# Changing a nanobody against a DUF3606 protein, one residue at a time

A tryptophan, the largest of the amino acids, sits beside a phenylalanine on a helix of our target, a DUF3606 domain-containing protein. The site around it mixes helices with loops, and greasy side chains with polar ones.

The target sequence is: MKDPIVRRVPADLSRIEISEQWQITFWMLTLHTTQDRLVRAVREAGPETESVRSWLDANPPARPPRD

The binder is a 126-residue nanobody, which starts as: QVQLQESGGGLVQAGGSLRLSCAASERLSLNYAVGWFRQGPGKEREFAAAILWVASTTYYADSVKGRFTISRDNDKNTVYLQMNSLKPDDTAVYYCAALDILKSFKVRNPNAYAYWGQGTQVTVSS

Structure prediction before any mutation:
């Protein structure tokens, strides 16, 4: 692979918006997570970045991603 | 303008540990990353570790994974590099640096970092 390339950085890093593919790519890379987990975290914890970080930490994947 | 100051370098025996600190002159916003780079004798400056202020995401060079841990203090404008299981090859001047990720998301690239400390020497004896 094939790591996605960050083309654009959101102007407000305190809130997670994932309505566009470039936003999804940025947050997947920044939070070291997958798209499915990112979408789930925003839905479950709300869009505040710290809330999503906390949810991801409290709900680790069964198998950690490589590097 | 961000000013950075490293501390904690010194002489240590192989297998030992050191903790480096990098103090920032002002509170860093979420768009900053702080990285540690090192330059050994006769070598180019190379990436060691970085941490993003947003979500505290960490990055490591393969050569230090499992031995070095980067962290930051929420109450202080300080980043730490805990270096365990040190080897003679870790001997270098260690620099901390700051990057505005809104300008570039090249966290491992020293050329993307705008603010640099003066460096602290780490020497690992065999």
């Amino acid at each position: 692979m094939k790591d996605p390339i960050v083309r654009r950085v959101p102007a407000d890093l305190s809130r997670i918006e994932i309505s566009e593919q470039w936003q999804i790519t940025f947050w997947m890379l920044t939070l070291h997570t997958t798209q499915d987990r990112l979408v789930r975290a925003v839905r479950e914890a709300g869009p505040e970045t710290e809330s999503v970080r906390s949810w991801l930490d409290a709900n680790p994947p069964a198998r950690p991603p490589r590097d | 303008q961000v000013q950075l100051q490293e501390s904690g370098g010194g002489l240590v025996q192989a297998g030992g540990s050191l903790r480096l600190s990098c103090a920032a002159s002002e509170r860093l916003s979420l768009n900053y990353a702080v990285g540690w780079f090192r330059q050994g004798p006769g070598k180019e400056r190379e990436f060691a570790a970085a941490i993003l202020w947003v979500a505290s995401t960490t990055y490591y060079a393969d050569s230090v994974k499992g031995r070095f841990t980067i962290s930051r203090d929420n109450d202080k404008n300080t980043v730490y590099l805990q270096m365990n299981s040190l080897k003679p090859d870790d001997t270098a001047v260690y620099y901390c640096a700051a990057l505005d990720i809104l300008k570039s998301f090249k966290v491992r690239n020293p050329n993307a970092y705008a603010y640099w400390g003066q460096g602290t020497q780490v020497t690992v004896s065999s």

All structures and changes in binding described here are computed, and none is measured. Numbering runs sequentially along each chain, with no antibody scheme, and CDR1, CDR2 and CDR3 are the nanobody's binding loops. Each mutant makes one swap in the baseline, the best design so far.

1. Q: What does L30S, leucine to serine in CDR1, do? A: It is expected to hurt. Serine trades a greasy side chain for a small polar one, but neither this mutant nor the starting design can be placed reliably on the target, so contacts cannot explain the result.

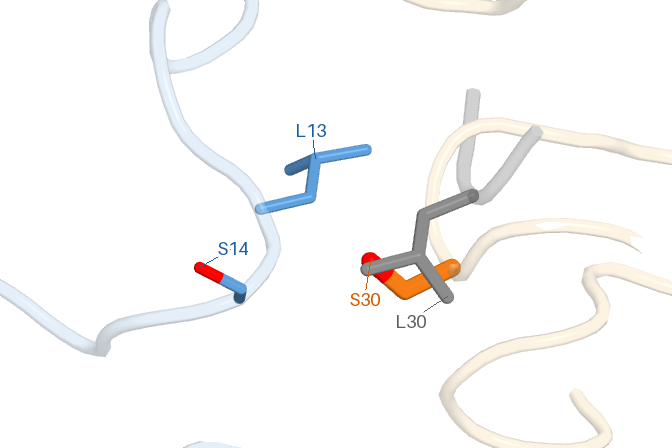
L30S near target Leu13 and Ser14, with the old side chain gray, the new one orange and target residues blue. The close-ups each come from a single predicted structure, whose polar contacts are dashed; the description keeps to bonds found in a majority of the models.

2. Q: How does T57L, in CDR2, fare? A: The mutant is inferior by the score. Leucine adds bulk and removes a hydroxyl, though with the binding mode unsettled before and after, the cause is unclear.

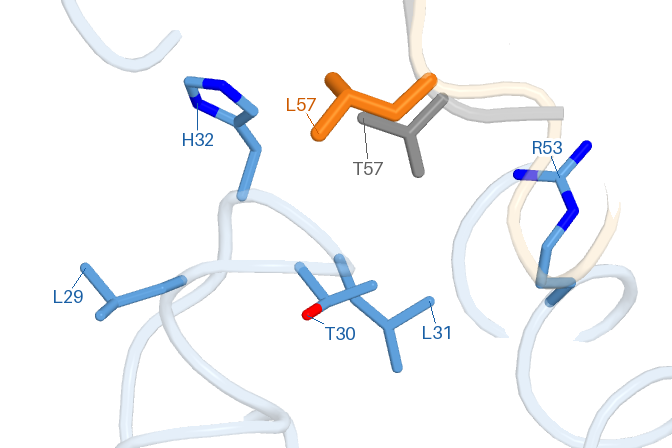
T57L with target Thr30, His32 and Arg53.

3. Q: What about an aromatic ring in CDR1, with L30Y? A: Predicted affinity decreases. Again there is no dependable complex to inspect, and the starting design remains the baseline.

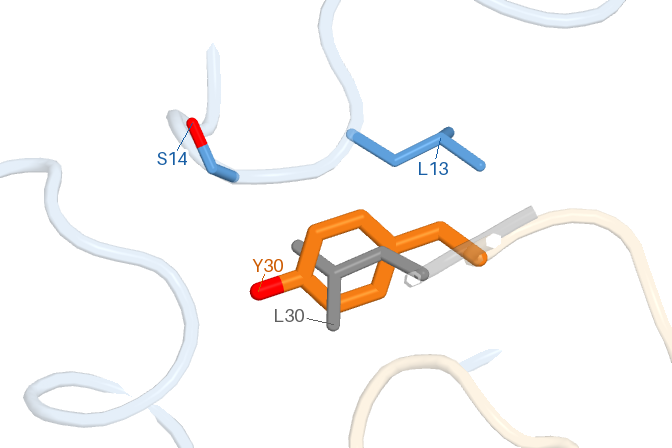
L30Y with target Leu13 and Ser14.

4. Q: What happens when L102R puts a positive charge in CDR3? A: The mutant is more likely to bind, by the model, and becomes the baseline. The nanobody now takes a defined position, with its Arg102 just brushing target Val9. Arginine may suit a partly exposed spot better than leucine, but so light a contact does not explain the gain.

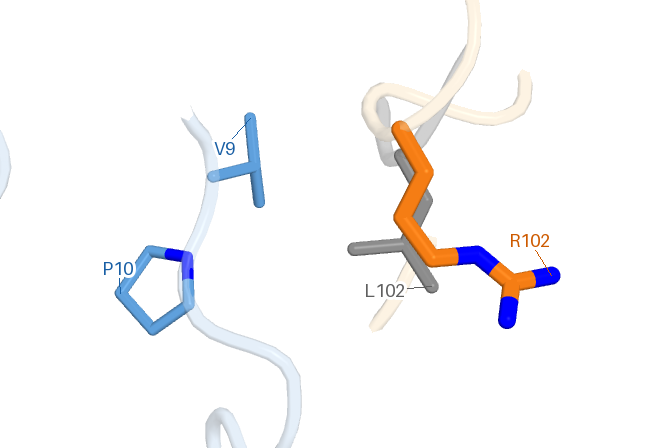
L102R with target Val9 and Pro10.

5. Q: How does L30V, a shorter greasy side chain in CDR1, compare? A: It is inferior by the score. The baseline's Leu30 rests against Leu13 and Ser14 in a target loop, whereas the mutant has no reliable placement. Valine may be too short to make that contact.

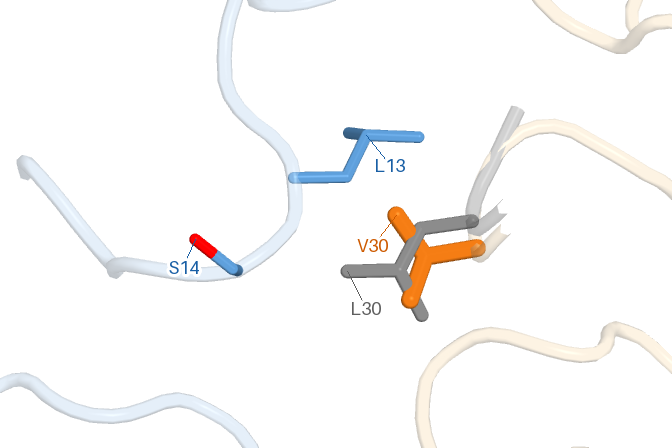
L30V with target Leu13 and Ser14.

6. Q: What comes of N31S, one step along CDR1? A: Predicted affinity increases greatly, and the swap is kept. Like the asparagine before it, Ser31 only grazes target Leu13. The differences lie elsewhere: binder Arg102 gains hydrogen bonds to the backbone of target Pro10 and Ala11, and binder Lys106 meets target Asp3, while binder Thr57 stops packing against target Thr30. The smaller residue may let the whole nanobody settle differently.

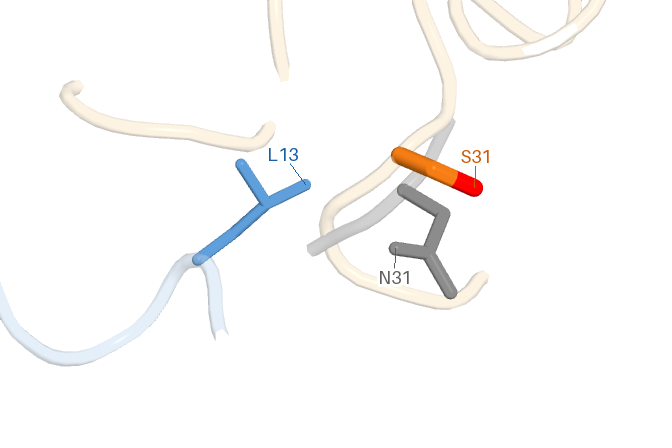
N31S with target Leu13.

7. Q: What if N109G removes a side chain from CDR3? A: Predicted affinity is about the same, and the baseline keeps Asn109. Either residue makes only glancing contact with target Asp3, which suggests that this side chain contributes little.

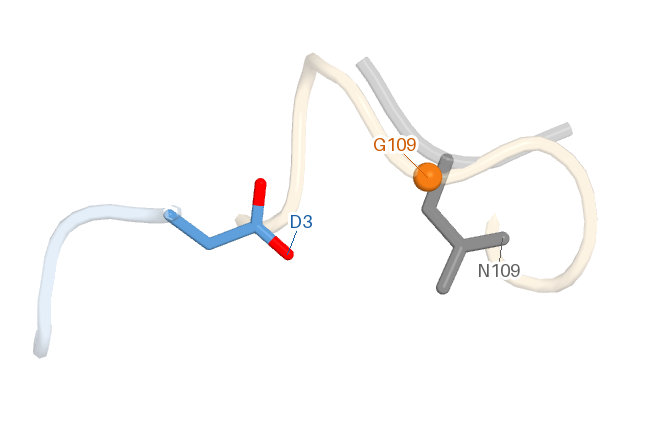
N109G with target Asp3.

8. Q: What does phenylalanine do in CDR1, as L30F? A: It is expected to hurt badly. The ring lies against target Leu13 and Ser14 as leucine does, but over in CDR3, binder Ile101 loses its contact with target Phe26. The extra bulk may shift the nanobody enough to disturb that packing.

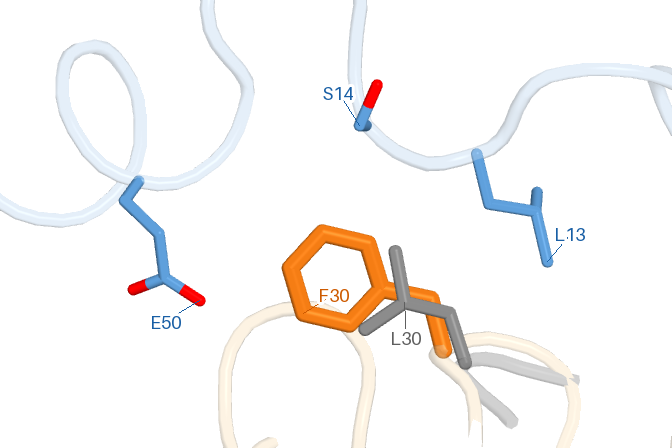
L30F with target Leu13, Ser14 and Glu50.

9. Q: How does V54Q, in CDR2, turn out? A: By the model, the mutant is far less likely to bind. Binder Val54 sits against the site's tryptophan, target Trp27, and with glutamine the complex becomes uncertain. A longer, polar side chain is probably a poor match for that broad hydrophobic ring.

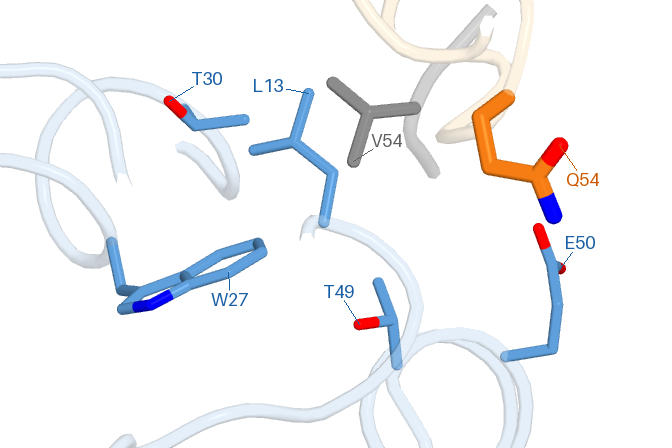
V54Q laid onto the earlier design's pose, with target Leu13, Trp27 and Thr30.

10. Q: What is the effect of F105Y, which adds a hydroxyl to a CDR3 ring? A: It is expected to help, and it joins the baseline. Binder Phe105 touches target Pro4 and Val6. Tyrosine keeps both, reaches target Phe26 and forms a hydrogen bond to target Thr30. It seems to suit a greasy patch with a polar partner at its edge.

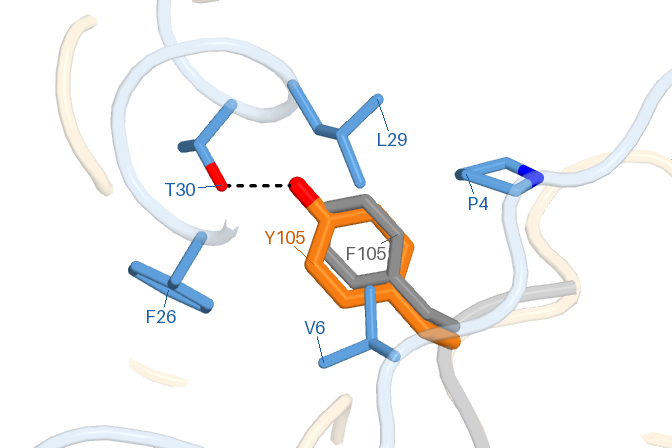
F105Y with target Pro4, Val6, Phe26 and Thr30.

11. Q: And A55I, a larger side chain in CDR2? A: Predicted affinity decreases sharply. The methyl group of binder Ala55 lies against Arg53 on a target helix, while the isoleucine mutant finds no convincing fit. There may be little room here for anything bigger.

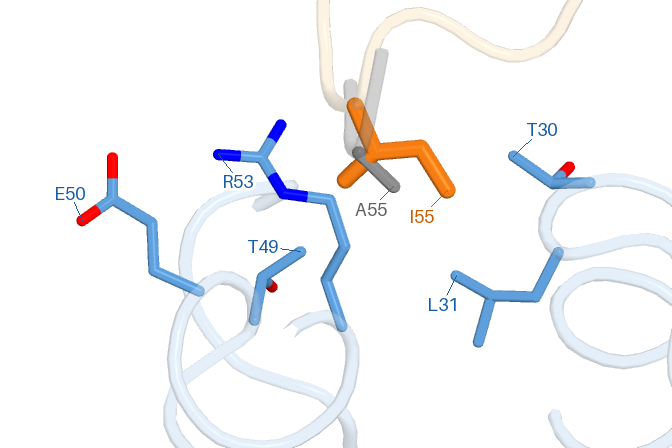
A55I with target Thr30, Glu50 and Arg53.

12. Q: What follows from T57Y, also in CDR2? A: The mutant is far inferior by the score. In the current baseline, Thr57 hydrogen-bonds to the backbone of target Thr30 and packs against that residue and target His32. With tyrosine, the model cannot place the nanobody reliably. Tyrosine's hydroxyl sits much farther out and leucine has none, so both results fit a preference for a short hydrogen-bonding side chain.

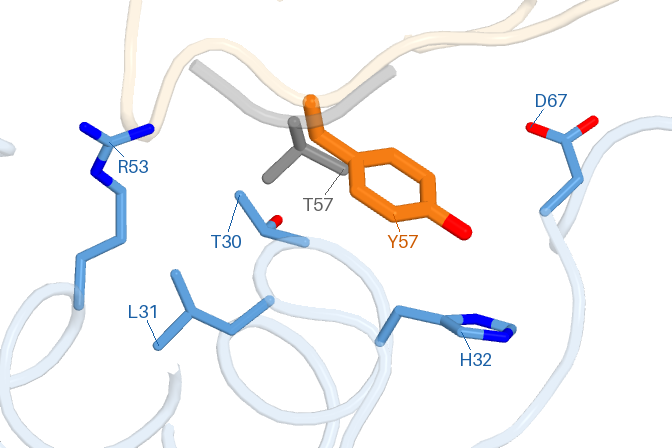
T57Y with target Thr30, His32 and Arg53.

13. Q: What if Y105T replaces the CDR3 tyrosine with threonine? A: The swap is expected to hurt a great deal. Tyr105 touches target Pro4, Val6 and Phe26 and bonds to target Thr30, but threonine holds no lasting contact. Binder Arg108 also loses its packing and backbone hydrogen bond with target Asp3. The ring apparently both fills the space and carries the hydroxyl to its partner.

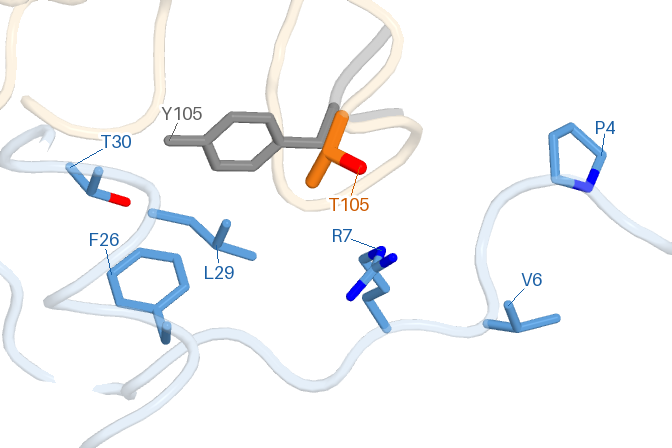
Y105T with target Pro4, Val6, Phe26 and Thr30.

14. Q: How does R108T, farther along CDR3, compare? A: It is roughly level by the score, so the baseline stands. Threonine keeps arginine's packing and backbone hydrogen bond with target Asp3, adds another bond to it and touches target Met1. Binder Phe47 and Tyr59 also reach Met1, but binder Lys106 leaves Asp3. The gains and losses may cancel.

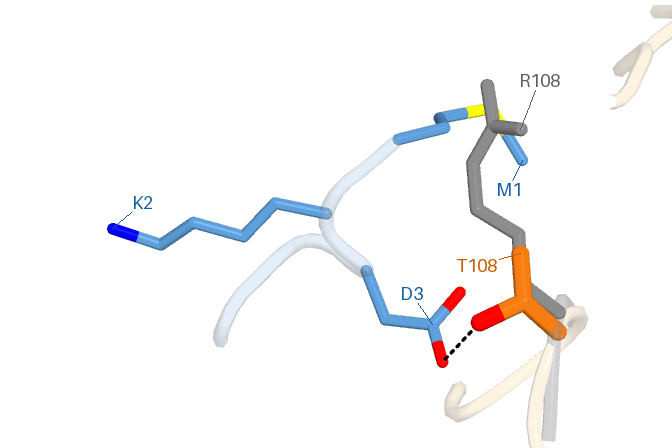
R108T with target Met1, Lys2 and Asp3.

15. Q: What does S31V do in CDR1? A: The model makes this mutant much less likely to bind. Binder Ser31 only skims target Leu13, yet valine leaves the binding mode unresolved. That contact explains little, but since serine also beats asparagine, the loop may need a very small residue to hold its shape.

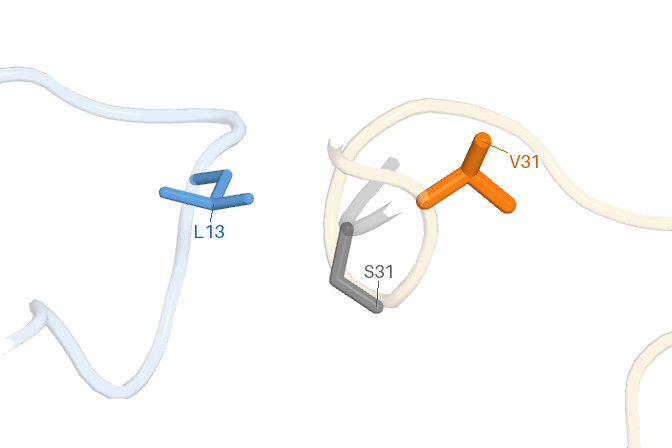
S31V with target Leu13.

16. Q: What happens with R108Y, arginine to tyrosine in CDR3? A: Predicted affinity increases, and this mutant becomes the baseline. Tyr108 retains the packing and backbone hydrogen bond with target Asp3 and spreads over target Met1 and Lys2. Binder Phe47 picks up target Met1 and binder Val54 adds target Leu13 and Thr30, though binder Tyr105 loses target Pro4. Threonine reaches Met1 too, so the advantage may come from the ring's wider coverage of the target's N-terminus.

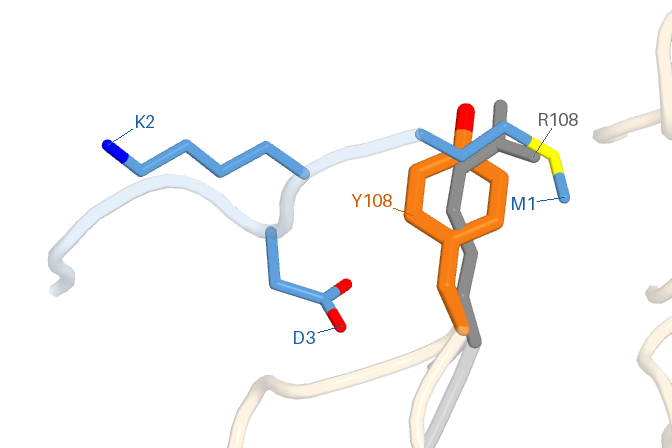
R108Y with target Met1, Lys2 and Asp3.

17. Q: How does L30F fare on this baseline? A: It is inferior by the score and is not kept. Leucine and phenylalanine both rest on target Leu13 and Ser14, so the contacts do not account for the difference. With serine, valine and tyrosine also losing, leucine's size and shape seem to fit best among those tried.

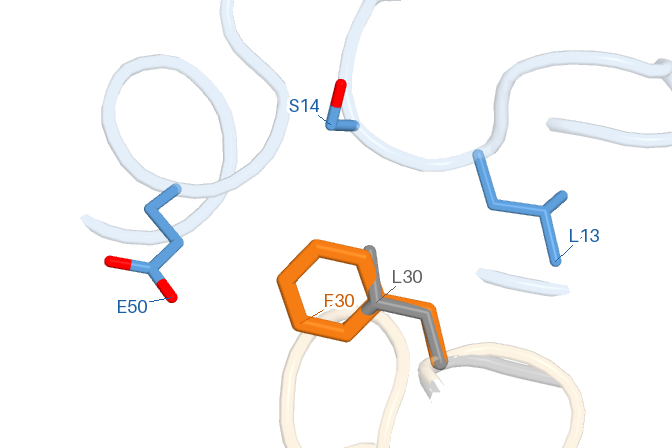
L30F with target Leu13, Ser14 and Glu50.

The best design overall is mutant 16, which carries N31S, L102R, F105Y and R108Y. By the model, it is far more likely to bind than the start, and its interface is predicted with confidence.

Its sequence is: QVQLQESGGGLVQAGGSLRLSCAASERLSLSYAVGWFRQGPGKEREFAAAILWVASTTYYADSVKGRFTISRDNDKNTVYLQMNSLKPDDTAVYYCAALDIRKSYKVYNPNAYAYWGQGTQVTVSS

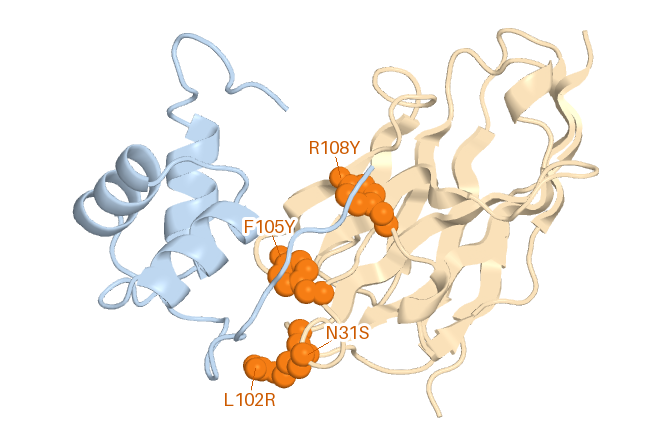
The final complex, with the target pale blue, the binder pale orange and side chains that differ from the start as orange spheres.

So what does this target want from a binder? The predictions favor a CDR3 that combines aromatic packing with backbone hydrogen bonds. Binder Tyr105 lies against target Val6, Phe26 and Leu29 and bonds to target Thr30, while binder Ile101 also meets Phe26. Binder Tyr108 covers the target's first three residues, and the backbone of binder residues 107 to 109 bonds to target Asp3. At binder position 102, arginine supplies a long hydrogen-bond donor that reaches the backbone of target Pro10 and Ala11.

In the other loops, the predictions favor modest side chains: Leu30 against target Leu13 and Ser14, a small serine at 31, hydrophobic Val54 on target Trp27, compact Ala55 by target Arg53, and Thr57 bonded to the backbone of target Thr30. On the binder, they argue against shrinking position 30 or making it aromatic, adding bulk at 31, 55 or 57, putting a long polar residue at 54, and removing the ring at 105.